# Substitutions in a minibinder against a GCN5-related N-acetyltransferase

The target was a GCN5-related N-acetyltransferase from Aminomonas paucivorans, a member of a family that typically transfers acetyl groups from acetyl-CoA. Its binding site spanned helices, strands and loops, mixing hydrophobic and charged side chains.

Target sequence: MNIRPATPADALSIGTVRCTAWRHAYEGLVPREILGHLDPREDVPRFLPVLVDPDGIFLVAEEEGEVTGFLFGGANRDLEPSPYEGEIYALYVLPPRQRRGTGTALLDRFAQAWVSRGRWSALAWVLEKNPYEDFFPRSGARPLDRREILLEGTPLSVRGYGFQDLRGRGEGGR

Starting binder, 72 residues: MKTKKELKKEVKKQEKKSEKAFKAAEKEAEENNLTDEQKAELYKNNAKEFKPYLKYFISPYPGGLAFILDLR

Backbone model:
Amino acid sequence: MNIRPATPADALSIGTVRCTAWRHAYEGLVPREILGHLDPREDVPRFLPVLVDPDGIFLVAEEEGEVTGFLFGGANRDLEPSPYEGEIYALYVLPPRQRRGTGTALLDRFAQAWVSRGRWSALAWVLEKNPYEDFFPRSGARPLDRREILLEGTPLSVRGYGFQDLRGRGEGGR
Amino acid sequence: MKTKKELKKEVKKQEKKSEKAFKAAEKEAEENNLTDEQKAELYKNNAKEFKPYLKYFISPYPGGLAFILDLR
């Protein structure tokens, strides 16, 4: 498994991971109409501008030339003061062909890149009842408050998870 | 010195200006039949101008819901 920076050439593969992960993980949580209309080709124009943003951290997990996961992250988007300077905007991994810790590998690489920019705190917002929600506390994040968001007019509840200090991640593994 | 309310108003103004610039660039790119690679280069070269708007493409929706922000 290889973790590398994403490029514009990855846009369709990233869209495929997103659409596949959404259908798998969000059955019964996100309206069926939204899931039914997911199309990776429509994701391409949405990914292109963020893939080339120098301030973002956009990573793909690749196995034998196949993109199997991705992570977006960067600065915390809240206007309000926060002890969490960074944010993981998206983390998606295909259902495992091999259970190899792809999510952890992406997180560790993000942590190294974020720390190299002089920051070490970050948070993520996770849809409540997301079947993979426990990934964050198992990875060392502490639970934060909940918020309500709108997804195409549908109110959804999300929970925050905060990493107070990402320094040193990935150094003990390879 | 600016208040919290004044800062929010300024951020929203910057976002609207950025949105207008990004949408104009998208329209021109489509009219000139730019490829995805050419569009990516355009976005890269104008990242600072487009960024206040583009940060909402990434995620109003945390934890793996990122990517539906432009459906607002």
């Amino acid at each position: 498994m290889n973790i590398r920076p994403a490029t514009p050439a990855d846009a369709l593969s990233i869209g495929t991971v997103r659409c596949t992960a959404w259908r798998h993980a969000y059955e019964g949580l996100v309206p069926r109409e939204i899931l039914g209309h997911l199309d990776p080709r429509e994701d391409v124009p949405r990914f292109l501008p963020v893939l080339v943003d120098p301030d973002g951290i956009f990573l793909v997990a690749e196995e034998e030339g196949e993109v199997t996961g991705f992570l977006f992250g960067g600065a915390n988007r809240d206007l309000e003061p926060s002890p969490y300077e960074g944010e993981i905007y998206a983390l998606y991994v295909l259902p495992p062909r091999q259970r190899r810790g792809t999510g952890t590998a992406l997180l560790d690489r993000f942590a190294q890149a974020w720390v190299s920019r002089g920051r070490w705190s970050a948070l993520a917002w996770v849809l409540e009842k997301n079947p993979y929600e426990d990934f964050f506390p198992r990875s060392g994040a502490r639970p934060l408050d909940r918020r309500e968001i709108l997804l195409e007019g549908t109110p959804l509840s999300v929970r925050g998870y905060g990493f107070q200090d990402l320094r040193g991640r990935g150094e003990g593994g390879r | 010195m600016k208040t919290k309310k004044e800062l929010k108003k300024e951020v929203k103004k910057q976002e609207k200006k950025s949105e207008k610039a990004f949408k104009a660039a998208e329209k021109e790119a489509e009219e000139n039949n730019l490829t995805d690679e050419q569009k990516a280069e355009l976005y890269k070269n104008n990242a600072k101008e487009f960024k206040p708007y583009l940060k909402y493409f990434i995620s109003p929706y945390p934890g793996g819901l990122a990517f539906i922000l432009d459906l607002r």

The binder met the target through two helices and a long C-terminal loop. All structures, and all verdicts on whether binding rose, fell or held, came from computation rather than measurement. Each mutant was made from the current lead, initially the starting binder, and compared with it.

## 1. Tyr61 to Leu and Leu71 to Arg

With Tyr61 changed to Leu and Leu71 to Arg, both in the long loop, the binder was more likely to bind, by the model. Tyr61 had rested against target Ile149. In a shifted pose, Leu61 also reached target Trp22 and Leu151 and formed a backbone hydrogen bond to target Arg77. Position 71 traded a glancing contact with target Arg46 for one with Arg99. Leucine plausibly fitted the hydrophobic cluster better, although neither change was tested alone. This mutant became the current lead.

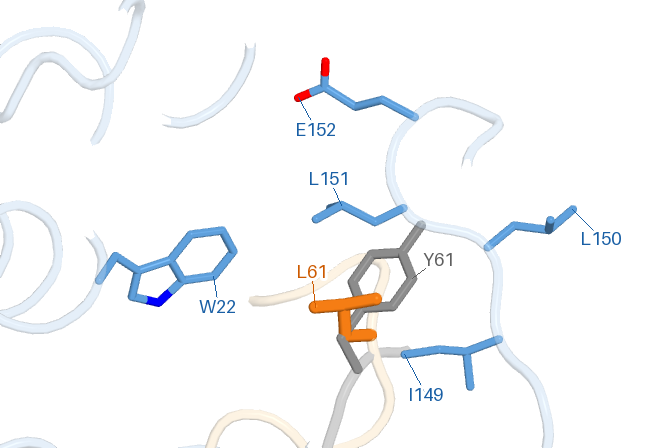
Tyr61 to Leu near target Trp22, Ile149 and Leu151, with the old side chain gray, the new one orange and target residues blue. These views use one predicted model apiece and draw its polar contacts as dashes; only those that persist from model to model count as bonds in the text.

## 2. Ala40 to Lys and Asn46 to Ile

Changing Ala40 to Lys and Asn46 to Ile in the second helix gave a mutant that far outperformed the current lead in silico. Ala40 had sat against target Pro8, whereas Lys40 only grazed Pro8 and Val52. Neither residue at position 46 held a steady target contact, so local contacts did not explain the gain.

The pose shifted again. Binder Glu19 gained a salt bridge to target Arg46, and binder Lys4 and Leu7 replaced Val11 against target Leu79. The benefit may have come from this repositioning. Both changes were carried forward into the new current lead.

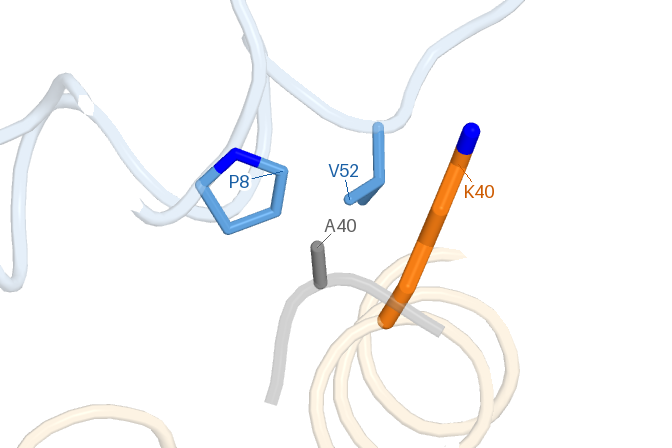
Ala40 to Lys near target Pro8 and Val52, with the old binder laid onto the new pose.

## 3. Lys5 to Glu and Glu15 to Ser

Lys5 to Glu with Glu15 to Ser left predicted binding about the same. Neither first-helix position steadily touched the target before or after, which probably made their charges unimportant. The current lead was kept.

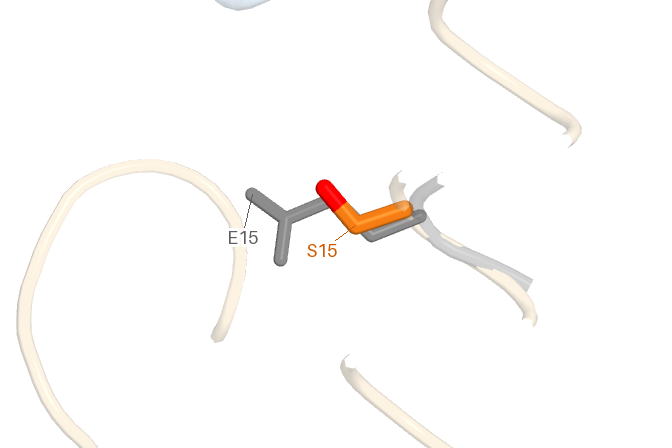
Glu15 to Ser, with no target residue close enough to draw.

## 4. Lys5 to Glu and Lys13 to Glu

The mutant combining Lys5 to Glu and Lys13 to Glu matched the current lead in silico and was not adopted. Both charge reversals lay in the first helix, without steady target contacts in either form.

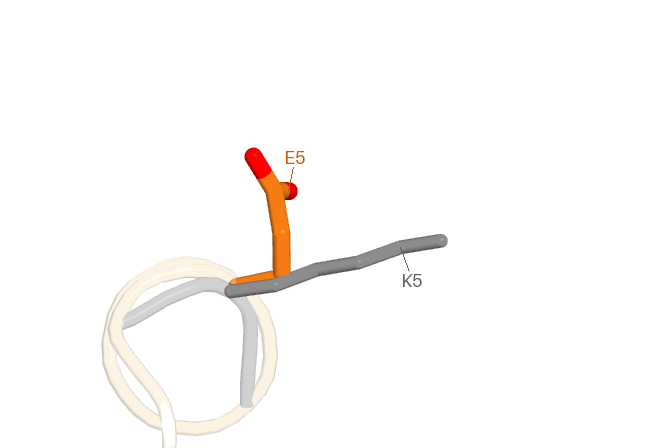
Lys5 to Glu, with no target residue near enough to show.

## 5. Lys5 to Glu and Thr35 to Ser

Pairing Lys5 to Glu with Thr35 to Ser made no clear difference in the model. Position 35, in the loop between the helices, also stayed off the interface. Binder Lys4 lost its contact with target Leu79, as in the other Glu5 mutants, at no evident cost. The current lead stood.

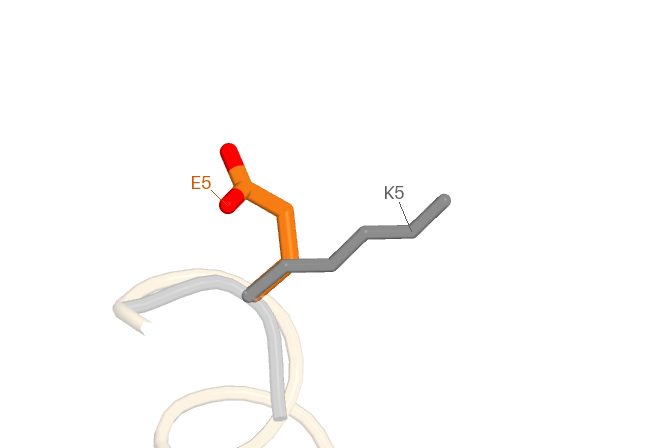
Lys5 to Glu, without any target residue in drawing range.

## 6. Lys13 to Glu and Thr35 to Ser

Lys13 to Glu together with Thr35 to Ser was neutral in silico and was set aside. Neither position had or gained a steady target contact.

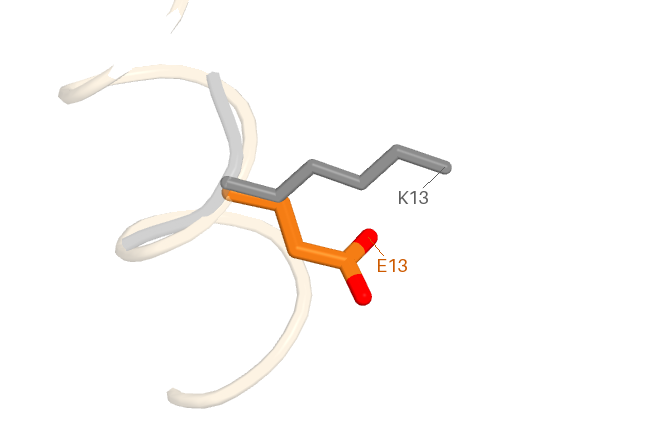
Lys13 to Glu, with no target residue nearby to display.

## 7. Phe67 to His and Leu69 to Phe

After the loop changes Phe67 to His and Leu69 to Phe, the binder was about as likely to bind, by the model. Phe67 had nestled among target Leu91, Tyr92, Phe135 and Phe136. The more polar His67 instead hydrogen-bonded to target Arg77 and Glu87, while Phe69 lost the contact Leu69 had made with target Tyr132. Polar gains may have offset hydrophobic losses. The current lead remained.

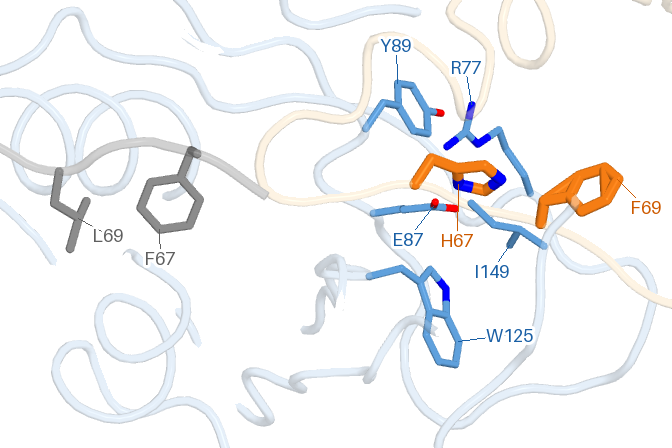
Phe67 to His and Leu69 to Phe with target Arg77, Glu87 and Tyr89, the old binder laid onto the new pose.

## 8. Phe67 to Lys and Ile68 to Val

Phe67 to Lys with Ile68 to Val performed on a par with the current lead in silico and was not kept. Lys67 left the hydrophobic patch for target Tyr132, and position 68 moved from Tyr132 to target His24. This stretch of loop appeared able to settle in several comparable ways.

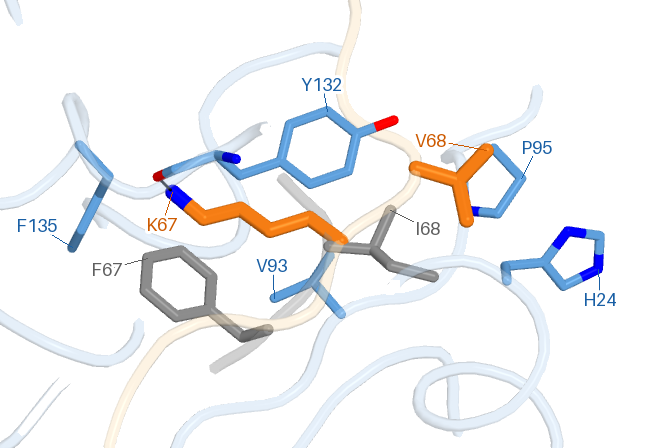
Phe67 to Lys and Ile68 to Val with target His24, Tyr132 and Phe135, the old binder laid onto the new pose.

## 9. Tyr43 to Lys and Phe67 to Leu

Changing Tyr43 to Lys and Phe67 to Leu made the binder far less likely to bind, by the model. Tyr43, in the second helix, had covered target Pro8, Leu48 and Val52, but Lys43 merely brushed Val52. Leu67 touched the Phe67 patch only lightly. The pose shifted, and the salt bridge from binder Glu19 to target Arg46 disappeared.

Because other mutants tolerated losing Phe67, the likelier cause was replacing the broad ring of Tyr43 with a charged chain on a nonpolar surface, though this was not isolated. The mutant was discarded.

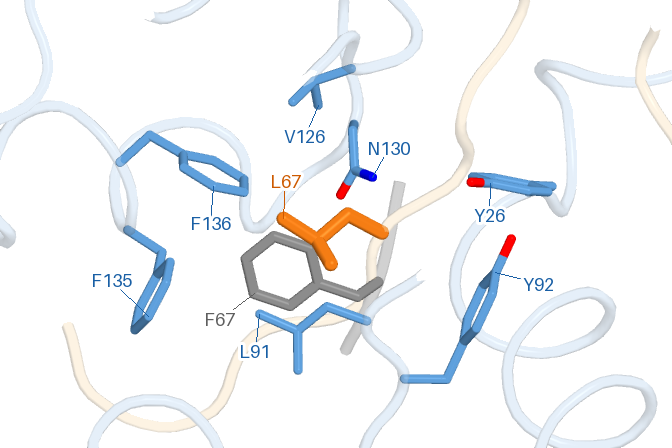
Phe67 to Leu near target Leu91, Tyr92, Phe135 and Phe136.

## 10. Ala66 to Val and Phe67 to Met

Predicted binding held steady with Ala66 to Val and Phe67 to Met. Like Ala66, Val66 skimmed target Leu91, Tyr92 and Trp125. Met67 made only light contacts, including Leu91 and Tyr92, again suggesting that the snug fit of Phe67 was dispensable. The current lead was retained.

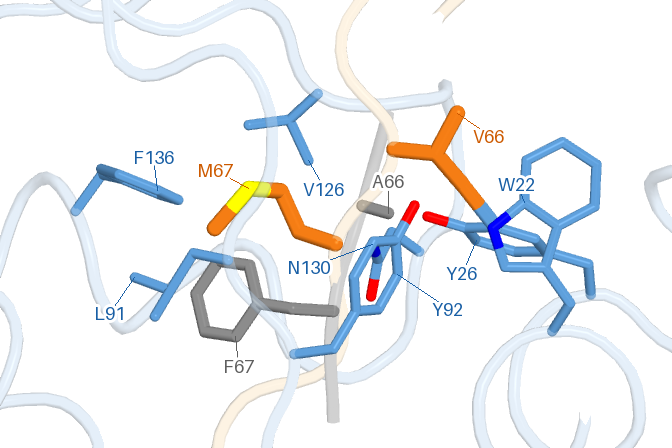
Ala66 to Val and Phe67 to Met near target Tyr26, Leu91 and Tyr92.

## 11. Phe22 to Asn and Lys40 to Arg

The mutant carrying Phe22 to Asn and Lys40 to Arg underperformed in silico by a wide margin. Phe22, in the first helix, had lain across target Pro45, Leu48 and Pro49. Asn22 lost Pro49 and put a small polar amide against the remaining nonpolar residues. Arg40 kept the positive charge and, like Lys40, only grazed the area around target Pro8 and Val52. Losing the aromatic ring was the more plausible cause, but Arg40 could not be excluded. Neither change was kept.

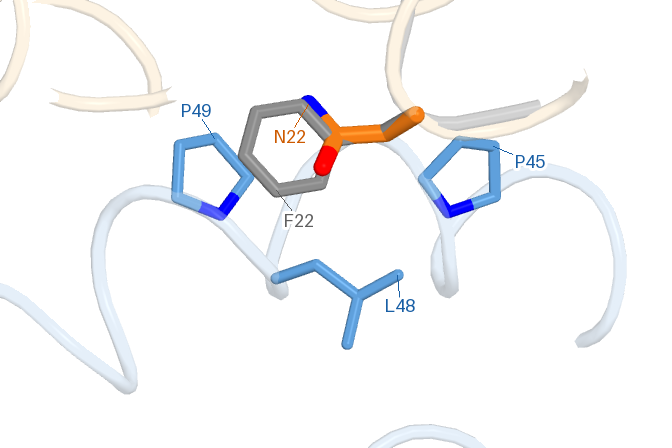
Phe22 to Asn beside target Pro45, Leu48 and Pro49.

## 12. Phe67 to Ile and Arg71 to Leu

Phe67 to Ile plus Arg71 to Leu neither outperformed nor underperformed the current lead in silico. Ile67 touched target Ala25, Leu91 and Tyr92 only lightly. Restoring Leu71 removed a positive charge near target Arg138 and added contact with target Tyr132, possibly balancing the looser fit at position 67. The current lead stayed.

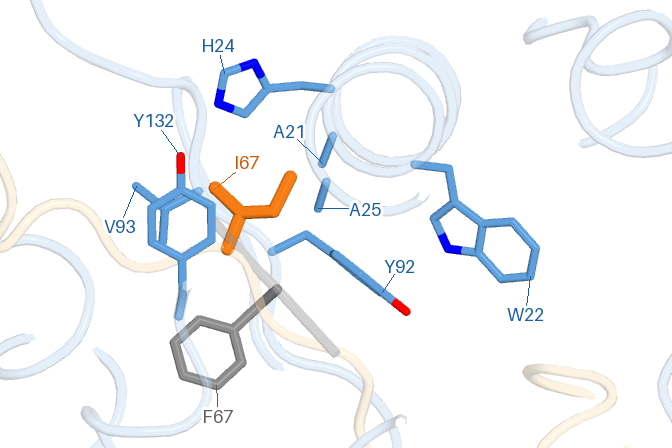
Phe67 to Ile near target Trp22, Ala25 and Tyr92.

## 13. Glu26 to Met and Ala66 to Arg

With Glu26 to Met and Ala66 to Arg, the modelled likelihood of binding was essentially unchanged. In the first helix, Glu26 had skimmed target Val44 and Pro45, whereas the nonpolar Met26 settled against both and against Leu48. Arg66 retained only a faint contact with target Trp125, and the pose shifted. The effects may have cancelled, and the mutant was not adopted.

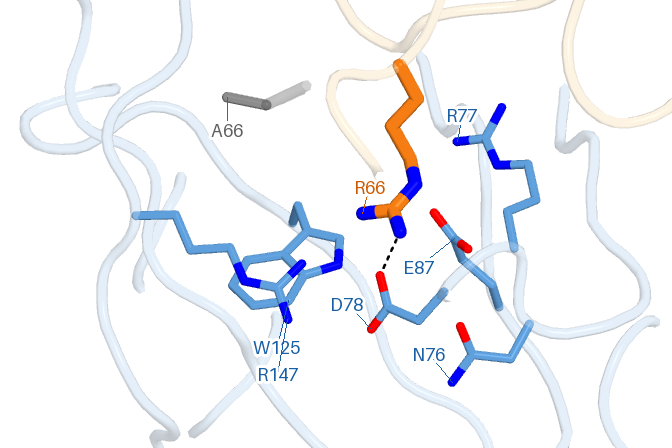
Ala66 to Arg with target Arg77, Glu87 and Trp125, the old binder laid onto the new pose.

## 14. Ser59 to Gln and Ala66 to Ile

The loop changes Ser59 to Gln and Ala66 to Ile tied with the current lead in silico, leaving it in place. Position 59 had no steady target contact in either form. Despite its bulk, Ile66 still only brushed target residues such as Leu91 and Trp125.

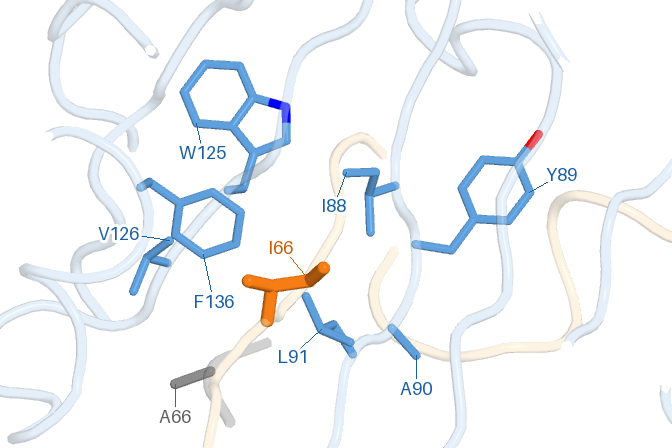
Ala66 to Ile near target Leu91, Trp125 and Val126.

## 15. Ile58 to Val and Asp70 to Leu

Ile58 to Val with Asp70 to Leu left the binder no more or less likely to bind, by the model. In a shifted pose, Val58 kept target Phe72 and added Phe47 and Val50. Position 70 exchanged a faint contact with target Arg99 for hydrophobic contact with Tyr132 and Phe135. Why these additions brought no gain was unclear, and they were not carried forward.

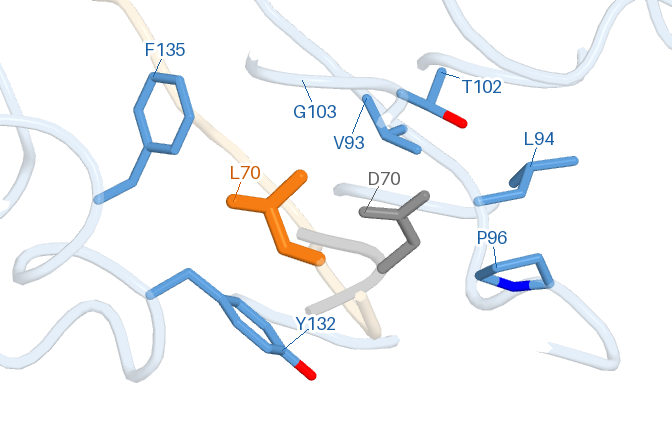
Asp70 to Leu near target Val93, Tyr132 and Phe135.

## 16. Glu19 to Tyr and Gly63 to Gln

Glu19 to Tyr and Gly63 to Gln together preserved predicted binding. In the first helix, Tyr19 stayed against target Pro45 but replaced the salt bridge to Arg46 with a hydrogen bond to the backbone of target Glu42, perhaps an even trade. Gln63 reached more target residues than Gly63, including Glu87 and Arg147, but only lightly. The current lead was unchanged.

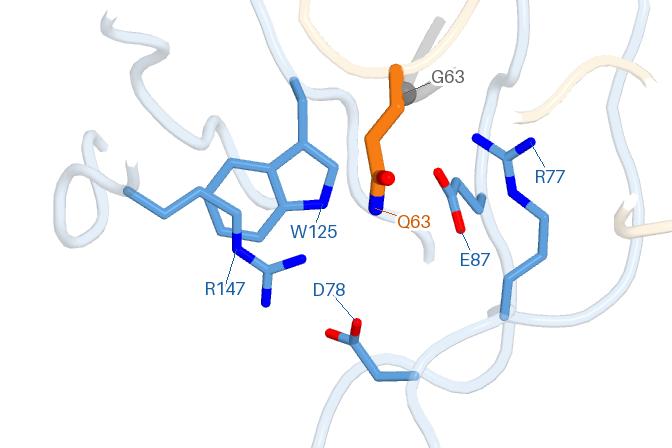
Gly63 to Gln near target Arg77, Glu87, Trp125 and Arg147.

## The resulting design and the target's preferences

The best design was mutant 2, carrying Ala40 to Lys, Asn46 to Ile, Tyr61 to Leu and Leu71 to Arg. It far outperformed the starting binder in silico, and its interface was predicted with confidence.

Final sequence: MKTKKELKKEVKKQEKKSEKAFKAAEKEAEENNLTDEQKKELYKNIAKEFKPYLKYFISPLPGGLAFILDRR

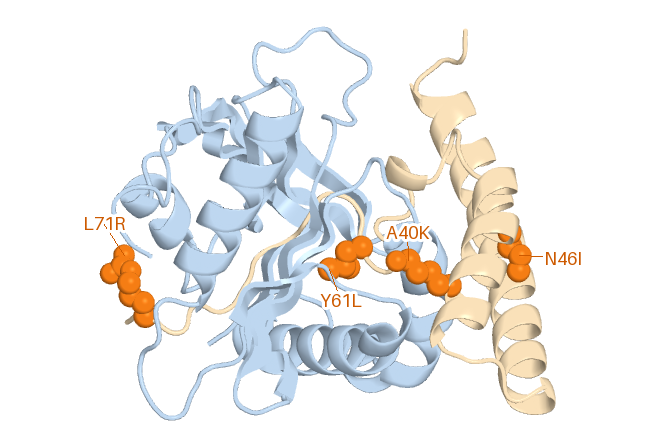
The final complex, with the target pale blue, the binder pale orange and side chains that differ from the start as orange spheres.

The predictions favored large aromatic side chains at binder positions 22 and 43, covering the nonpolar target surface of Pro8, Pro45, Leu48, Pro49 and Val52. They also favored Leu61 against target Trp22 and Leu151, and the pair Lys40 and Ile46. These preferences were inferred from paired changes. Modelled salt bridges joined binder Lys51 to target Asp53 and Asp55, and binder Glu19 to target Arg46, although the latter appeared replaceable.

Binder positions 5, 13, 15, 35 and 59 tolerated the changes tried. Loop positions 66 to 71 also accepted varied chemistry, and extra hydrophobic contact there brought no net predicted gain. The main thing to avoid was a polar or charged replacement for Phe22 or Tyr43, since each accompanied a large fall in predicted binding.